# An antibody meets a DUF1064 domain

A surface built from strands and loops poses a mixed chemical problem. Its greasy side chains are best covered, but its charges and backbone groups need new partners wherever they lose water. This site, on a DUF1064 domain-containing protein from Burkholderiaceae, offered all three to an antibody Fv.

Target: ERDRWIELSRQLAAGEISDLERQVVFVLAESVVIDGRKKPALRYIADFVYERDGNTVIEDVKGMVTREYRIKRHLMAVRGLQIVEIK

Starting antibody: VH: EVQLVESGGDLVKPGGSLKLSCAASGFTFSDFWMSWVRQTPDKRLEWVATINADGSSTYYPDTVKGRFTISRDNAKNTLYLQMSSLKSEDTAMYYCTRLVVFGSGSLSYIKYWGQGTSVTVSS VL: NIMMTQSPSSLAVSAGEKVTMNCKSSQSLYNAFMERDALAWYQQKPGQSPKLLIYWASTRKSGVPDRFTGSGSGTDFTLTISSVQTEDLAVYYCHQGLSPDDTTFGGGTKLEIK

Backbone model:
Amino acid sequence: ERDRWIELSRQLAAGEISDLERQVVFVLAESVVIDGRKKPALRYIADFVYERDGNTVIEDVKGMVTREYRIKRHLMAVRGLQIVEIK
Amino acid sequence: EVQLVESGGDLVKPGGSLKLSCAASGFTFSDFWMSWVRQTPDKRLEWVATINADGSSTYYPDTVKGRFTISRDNAKNTLYLQMSSLKSEDTAMYYCTRLVVFGSGSLSYIKYWGQGTSVTVSS
Amino acid sequence: NIMMTQSPSSLAVSAGEKVTMNCKSSQSLYNAFMERDALAWYQQKPGQSPKLLIYWASTRKSGVPDRFTGSGSGTDFTLTISSVQTEDLAVYYCHQGLSPDDTTFGGGTKLEIK
């Protein structure tokens, strides 16, 4: 993530991308009571969101794709949001 | 570079009809929600219509509902606004806009505006 | 519909002065999906189309000078220009995009440079 941040920051300064944001939160499911206990909202946190060549990019830097991540990726896709995965 | 170029504005009489077009380039048109916003002579901005990326959902304020129809042709990268039963209060500069939205259309903002096309409704 | 009220309707200042303009919504603009306020600011210079300055209440669009600052949350929002330049002569609009079937603009604040 740090190396990608450095590269994206360089691209931002060079005008190759715009509107770079870090740690962008998407609340995939609201908080809910399960068995009498309130469970916190289910969140996906994208590493970066920016614009490149007129298109919005939602980016995640992954060493390993976990089962938790696959579930969140699926929920993002149901909402029409595609994640660009950087290894 | 993102470009939005409107056309089709004209002088029309009350009760008339007009179809506006917006040619889009510089982005993947079919991925984005689009909207029409008008600016009346007193410089107020008023939302007119919104259409989602595949055209399956459209949204209108009560002021134009039933008279205006937003549509899109994703194969031609073109947005349309069909206006009918025009009234003098529809006189405005009409802007094609590209939205940023996430999910089902909430938290939107306009990132790009076209140059506008002028519509005058007058006897 | 969510009503957006801007104040003042107009003001005139000298170059280099600080300017503050306000936008108030009739209900909260908080979006729970992204935990952000659905508030944007647009600048319209004479003879031009509006252009985006600030989105999500406080995030500057790339290329917007640091002198433009958006702040506030919920129902009360502020655009501040820390040191006005002559090229900042424009009308400034706030805009809420909380839901796709109710998106509205403030009436605008006209900024003139003496």

All structures here were computed, and every change in binding was a prediction, not a measurement. Numbering runs sequentially along each chain, not by an antibody scheme. Antibody residues are marked heavy or light, and unmarked ones belong to the target. Each round was compared with the parent, the best design up to that point.

## Round 1

Light Met34→Asn was predicted to impair binding severely. The methionine, in CDR-L1, had rested against the target's Phe26, and the variant could not be placed reliably. A short polar amide was probably a poor neighbour for that ring.

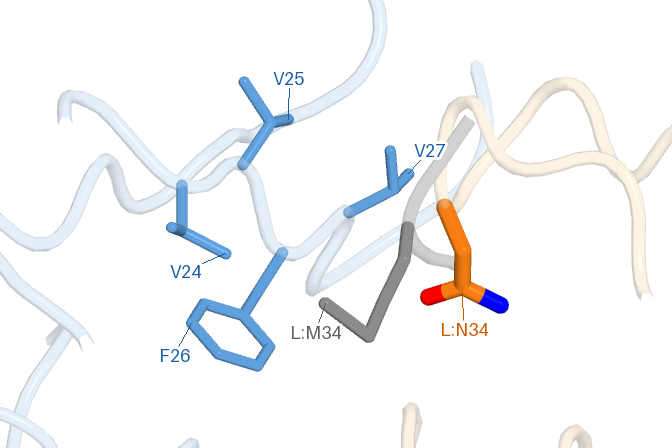
Light Met34→Asn laid onto the parent's pose near target Val24 to Val27, with the old side chain gray, the new one orange and the target blue. Here and below, any dashes link polar atoms that lie close in one sampled model; the description keeps to bonds found in a majority of the models.

## Round 2

Heavy Phe32→Lys + light Tyr55→Lys + light Arg60→Tyr left predicted affinity about level. Heavy Lys32, in CDR-H1, kept the contact with Asn55 and added a hydrogen bond. However, light position 55 loosened against Asp19, and heavy Tyr112 let go of Glu51. Gains and losses may have cancelled, and the parent stayed.

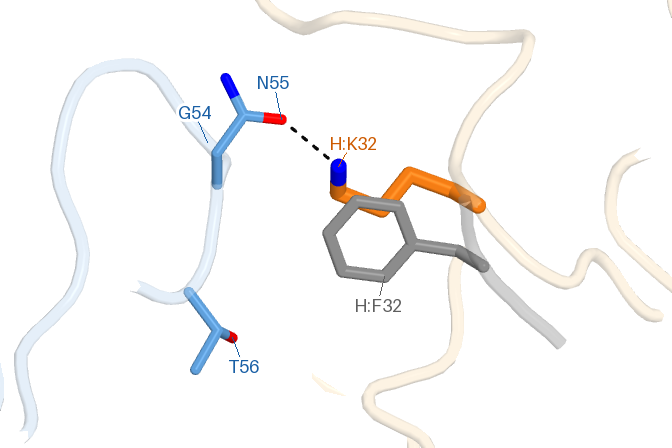
Heavy Phe32→Lys beside target Gly54, Asn55 and Thr56.

## Round 3

With heavy Arg98→Lys + heavy Tyr112→Leu + light Glu35→Asp, predicted affinity fell sharply. No dependable complex emerged. In the parent, heavy Arg98 had salt-bridged Glu51 and hydrogen-bonded to the Gly54 backbone, heavy Tyr112 had also bonded to Glu51, and light Glu35 had paired with Arg43. Both charges were preserved, so reach and geometry may have mattered, though no single mutation could be blamed.

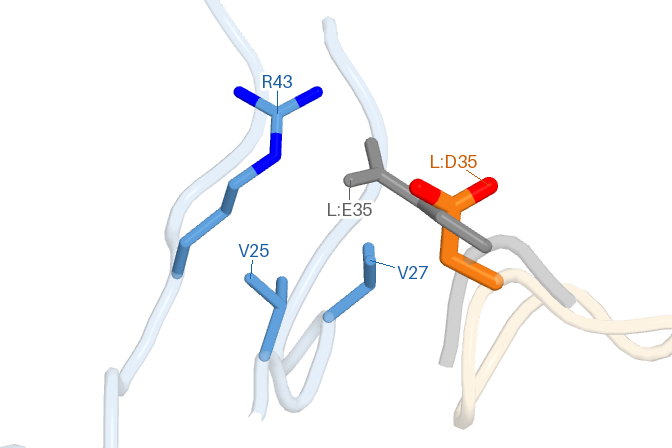
Light Glu35→Asp with target Val25, Val27 and Arg43.

## Round 4

Heavy Phe27→Thr + heavy Tyr112→Lys + light Trp56→His was predicted to be harmless, but no better, and was not kept. The aromatics had touched Gly54, Glu51 and, faintly, Glu21, respectively. None of their replacements held a lasting contact, although heavy Phe32 moved against Gly54. These rings appeared dispensable, which pointed suspicion for round 3 toward its other mutations.

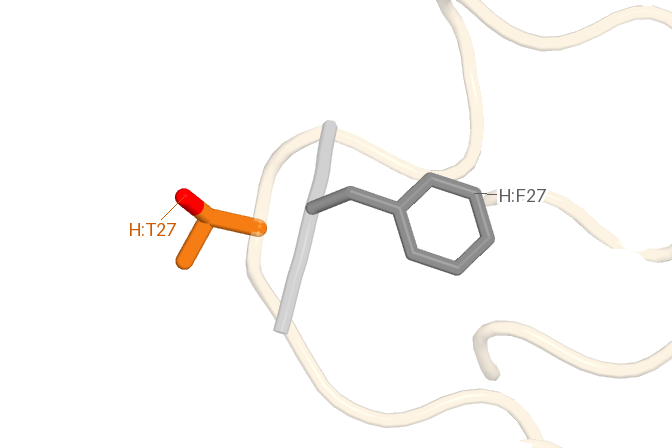
Heavy Phe27→Thr, with the old binder laid onto the new pose and no target residue close enough to draw.

## Round 5

Light Met34→Ile caused a large drop in predicted affinity. The contact with Phe26 gave way to a complex too uncertain to interpret. Isoleucine is greasy but branches near the backbone, so hydrophobicity alone seemed insufficient here.

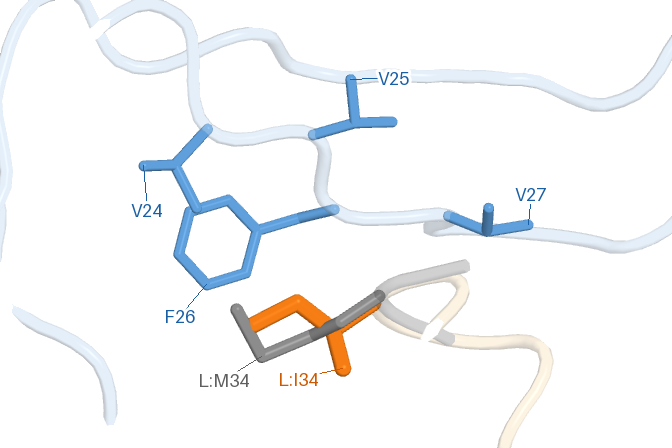
Light Met34→Ile near target Val24 to Val27.

## Round 6

Heavy Phe32→Tyr + heavy Val100→Arg + heavy Gly105→Phe was predicted to improve binding, and became the parent. Heavy Tyr32 traded contact with Asn55 for a hydrogen bond to the Thr56 backbone. In CDR-H3, two previously unengaged positions reached the target: heavy Arg100 grazed Val49 and Thr56, and heavy Phe105 lay against Arg79. Heavy Ser104 also formed a backbone hydrogen bond with Arg79. The wider footprint plausibly helped, but the credit belonged to the set.

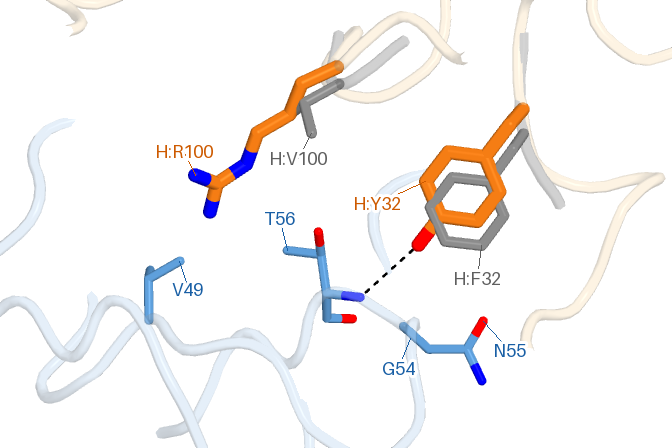
Heavy Phe32→Tyr and Val100→Arg with target Val49, Gly54, Asn55 and Thr56.

## Round 7

Predicted affinity hardly moved with heavy Tyr32→Pro, so tyrosine stayed. Proline gave up the bond to Thr56 and sat against Gly54. Heavy Thr28 switched its hydrogen bonding from Asn55 to the Asp53 backbone, and heavy Arg100 paired with Asp19. CDR-H1 seemed to have more than one way to meet this target loop.

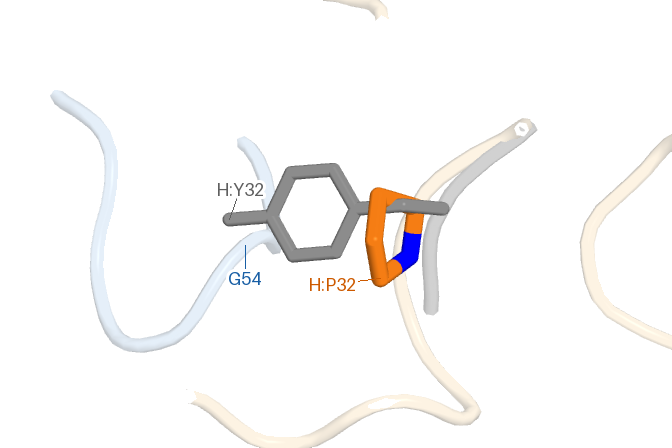
Heavy Tyr32→Pro by target Gly54, with the old binder laid onto the new pose.

## Round 8

Light Met34→Ala was predicted to be harmful. Alanine lost Phe26 and only brushed Val25, probably being too short to cover the strand. A new salt bridge from heavy Arg100 to Glu21 did not make up the difference.

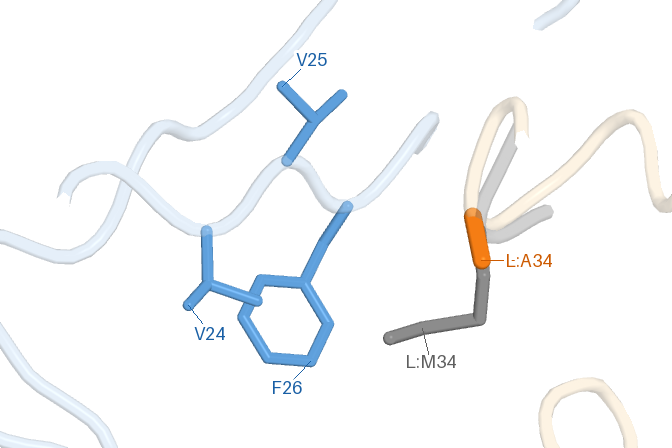
Light Met34→Ala beside target Val24, Val25 and Phe26.

## Round 9

Predicted affinity rose with heavy Lys111→Met, which was carried forward. This CDR-H3 lysine had formed salt bridges with Asp19 and Glu51, whereas methionine simply lay against both. Heavy Arg100 settled against Glu51, heavy Arg98 gained a hydrogen bond to Thr56, and heavy Ser104 lost its bond to Arg79. Burying a charge is costly, and with two arginines nearby, the lysine may have been one positive charge too many.

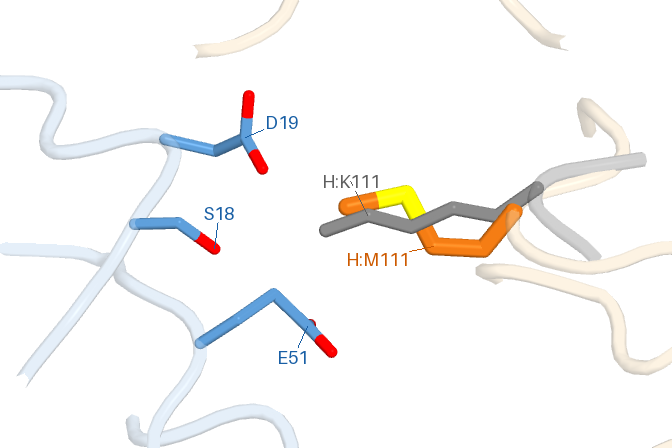
Heavy Lys111→Met with target Ser18, Asp19 and Glu51.

## Round 10

Heavy Phe102→Leu + light Ala32→Tyr + light Glu35→Asp was predicted to be very harmful. Heavy Phe102, in CDR-H3, had spanned Phe26, Thr56, Ile58 and Leu81, and leucine retained only Leu81. Light Asp35 lost the Arg43 salt bridge and most of the packing on Val25 and Val27. Light Tyr32 reached Val27 and Glu30, but apparently could not offset the two shortened side chains.

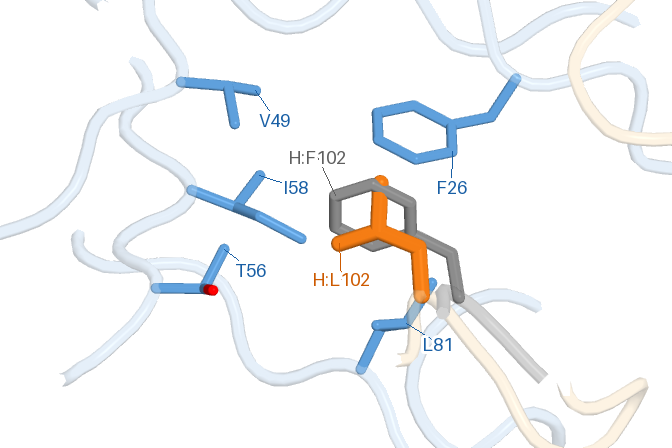
Heavy Phe102→Leu among target Phe26, Val49, Thr56, Ile58 and Leu81.

## Round 11

Predicted affinity fell steeply with heavy Asp31→Gly + heavy Phe102→Leu + heavy Ser104→Gly. Leucine made only glancing contact with Thr56 and Leu81. Neither residue replaced by glycine had held the target steadily, making the lost ring the likeliest cause, although added loop flexibility could have contributed.

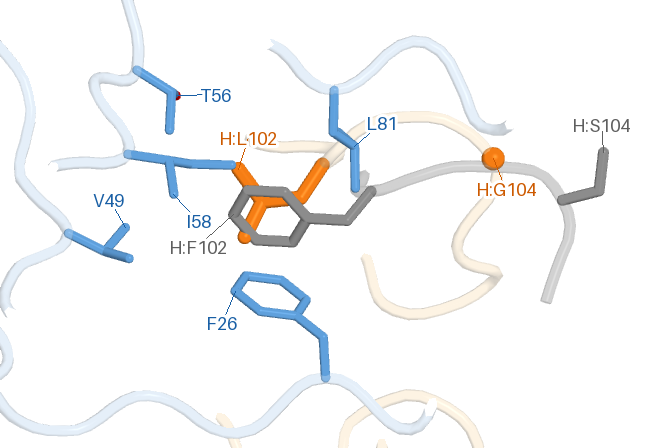
Heavy Phe102→Leu and Ser104→Gly with target Phe26, Val49, Thr56, Ile58 and Leu81.

## Round 12

Heavy Phe102→Leu + light Met34→Asn + light Glu35→Lys was predicted to impair binding greatly. The antibody moved on the target, leaving heavy Leu102 against Val24 and Phe26, and light Asn34 against Val25. Light Phe33 lost Phe26, while light Lys35 found no partner. Swapping an acid for a base beside Arg43 may have turned attraction into repulsion.

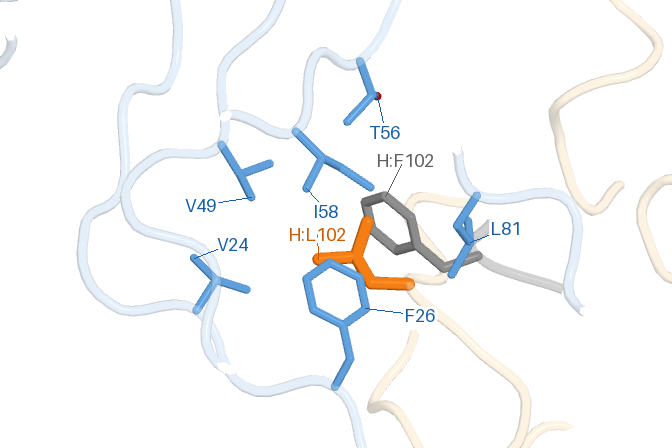
Heavy Phe102→Leu near target Val24, Phe26, Val49, Thr56, Ile58 and Leu81.

## Round 13

A large fall in predicted affinity followed heavy Phe27→Leu + light Lys61→Ala + light Ser62→Pro. In CDR-L2, light Lys61 had salt-bridged Asp19, and light Ser62 had hydrogen-bonded to it through both side chain and backbone. These bonds vanished, as did the heavy Phe27 contact with Gly54, and the antibody repositioned. Proline has neither a hydroxyl nor a backbone NH to offer. Since round 4 had tolerated losing heavy Phe27, the light mutations were the likelier cause.

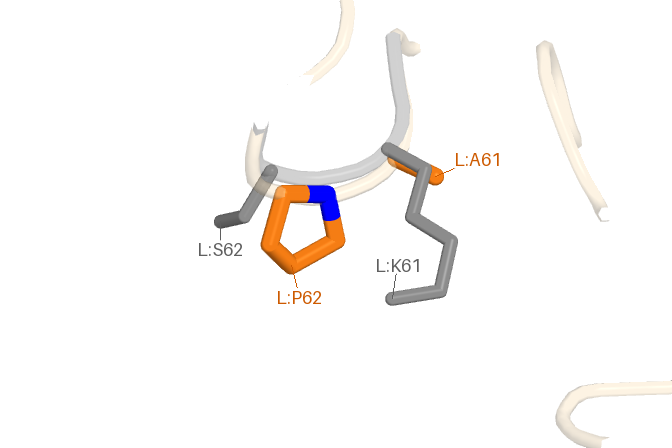
Light Ser62→Pro and Lys61→Ala, with the old binder laid onto the new pose and no target residue close enough to draw.

## Round 14

Light Met34→Gln lowered predicted affinity. Methionine only skimmed Val24 to Phe26 in this parent, while glutamine touched Phe26 and hydrogen-bonded to the Val25 backbone. Those contacts did not explain the decline, though heavy Arg98 lost Thr56 and heavy Met111 lost Asp19. Taken together, the substitutions at light position 34 suggested a preference for a long, unbranched, nonpolar side chain.

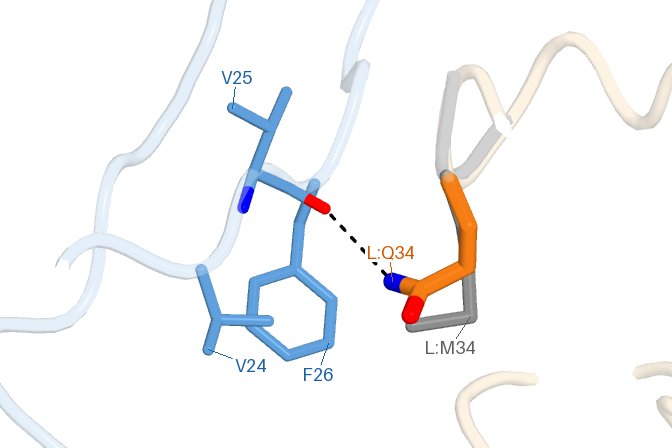
Light Met34→Gln beside target Val24, Val25 and Phe26.

## Round 15

Heavy Val101→Leu was predicted to be neutral and was not retained. Unlike valine, leucine reached Thr56 and Leu81, but the hydrogen bonds from heavy Arg98 to Thr56 and light Tyr55 to Glu21 disappeared. The extra packing may merely have balanced those losses.

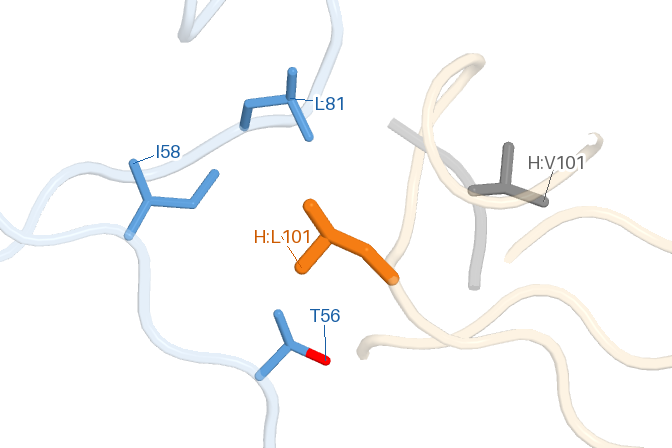
Heavy Val101→Leu near target Thr56, Ile58 and Leu81, with the old binder laid onto the new pose.

## Round 16

Heavy Arg100→His + light Ala32→Trp + light Phe33→Ile sent predicted affinity far down. No credible docking remained. Heavy Arg100 had salt-bridged Glu51, and light Phe33 had touched Phe26, Val27 and Arg79 while pairing backbones with Val27. Losing either could have mattered, as could crowding from tryptophan.

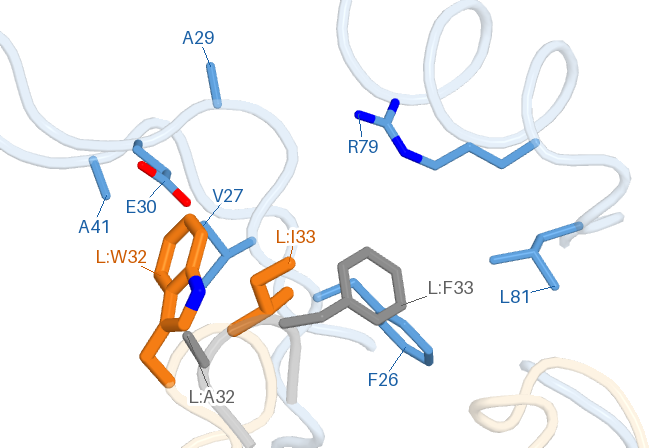
Light Phe33→Ile and Ala32→Trp laid onto the parent's pose, with target Phe26, Val27, Ala29, Glu30, Ala41, Arg79 and Leu81.

## What this target wants

The best design came from round 9 and carried heavy Phe32→Tyr + Val100→Arg + Gly105→Phe + Lys111→Met. It was predicted to bind far better than the start, with moderate confidence in the modelled interface.

Final antibody: VH: EVQLVESGGDLVKPGGSLKLSCAASGFTFSDYWMSWVRQTPDKRLEWVATINADGSSTYYPDTVKGRFTISRDNAKNTLYLQMSSLKSEDTAMYYCTRLRVFGSFSLSYIMYWGQGTSVTVSS VL: NIMMTQSPSSLAVSAGEKVTMNCKSSQSLYNAFMERDALAWYQQKPGQSPKLLIYWASTRKSGVPDRFTGSGSGTDFTLTISSVQTEDLAVYYCHQGLSPDDTTFGGGTKLEIK

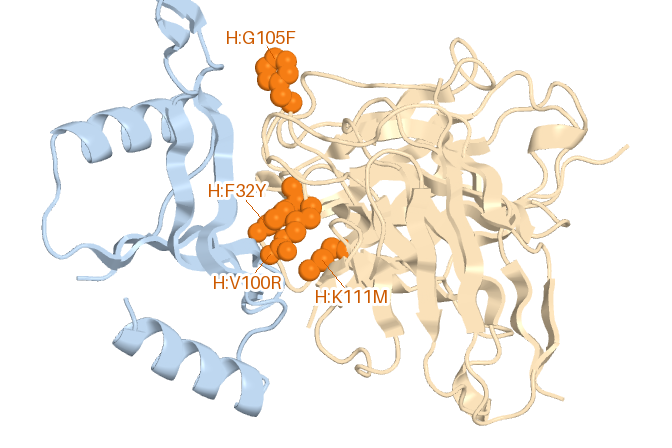
The final complex, with the target pale blue, the antibody pale orange and side chains that differ from the start as orange spheres.

The predictions favored aromatic cover for the greasy patch around Phe26, supplied by heavy Phe102 and light Phe33, with methionine at light 34. Around it, they favored well-placed polar partners: heavy Arg98 and Arg100 for Glu51, light Glu35 for Arg43, and light Lys61 and Ser62 for Asp19. Most of these assignments rested on combined mutations, whereas the preferences for methionine at light 34 and over lysine at heavy 111 were tested alone.

Heavy positions 27, 32, 101 and 112 looked more forgiving. The changes to avoid, by these predictions, were shrinking the central rings, shortening or reversing the charged partners, stripping the hydrogen bonds to Asp19, and making light 34 small, branched or polar.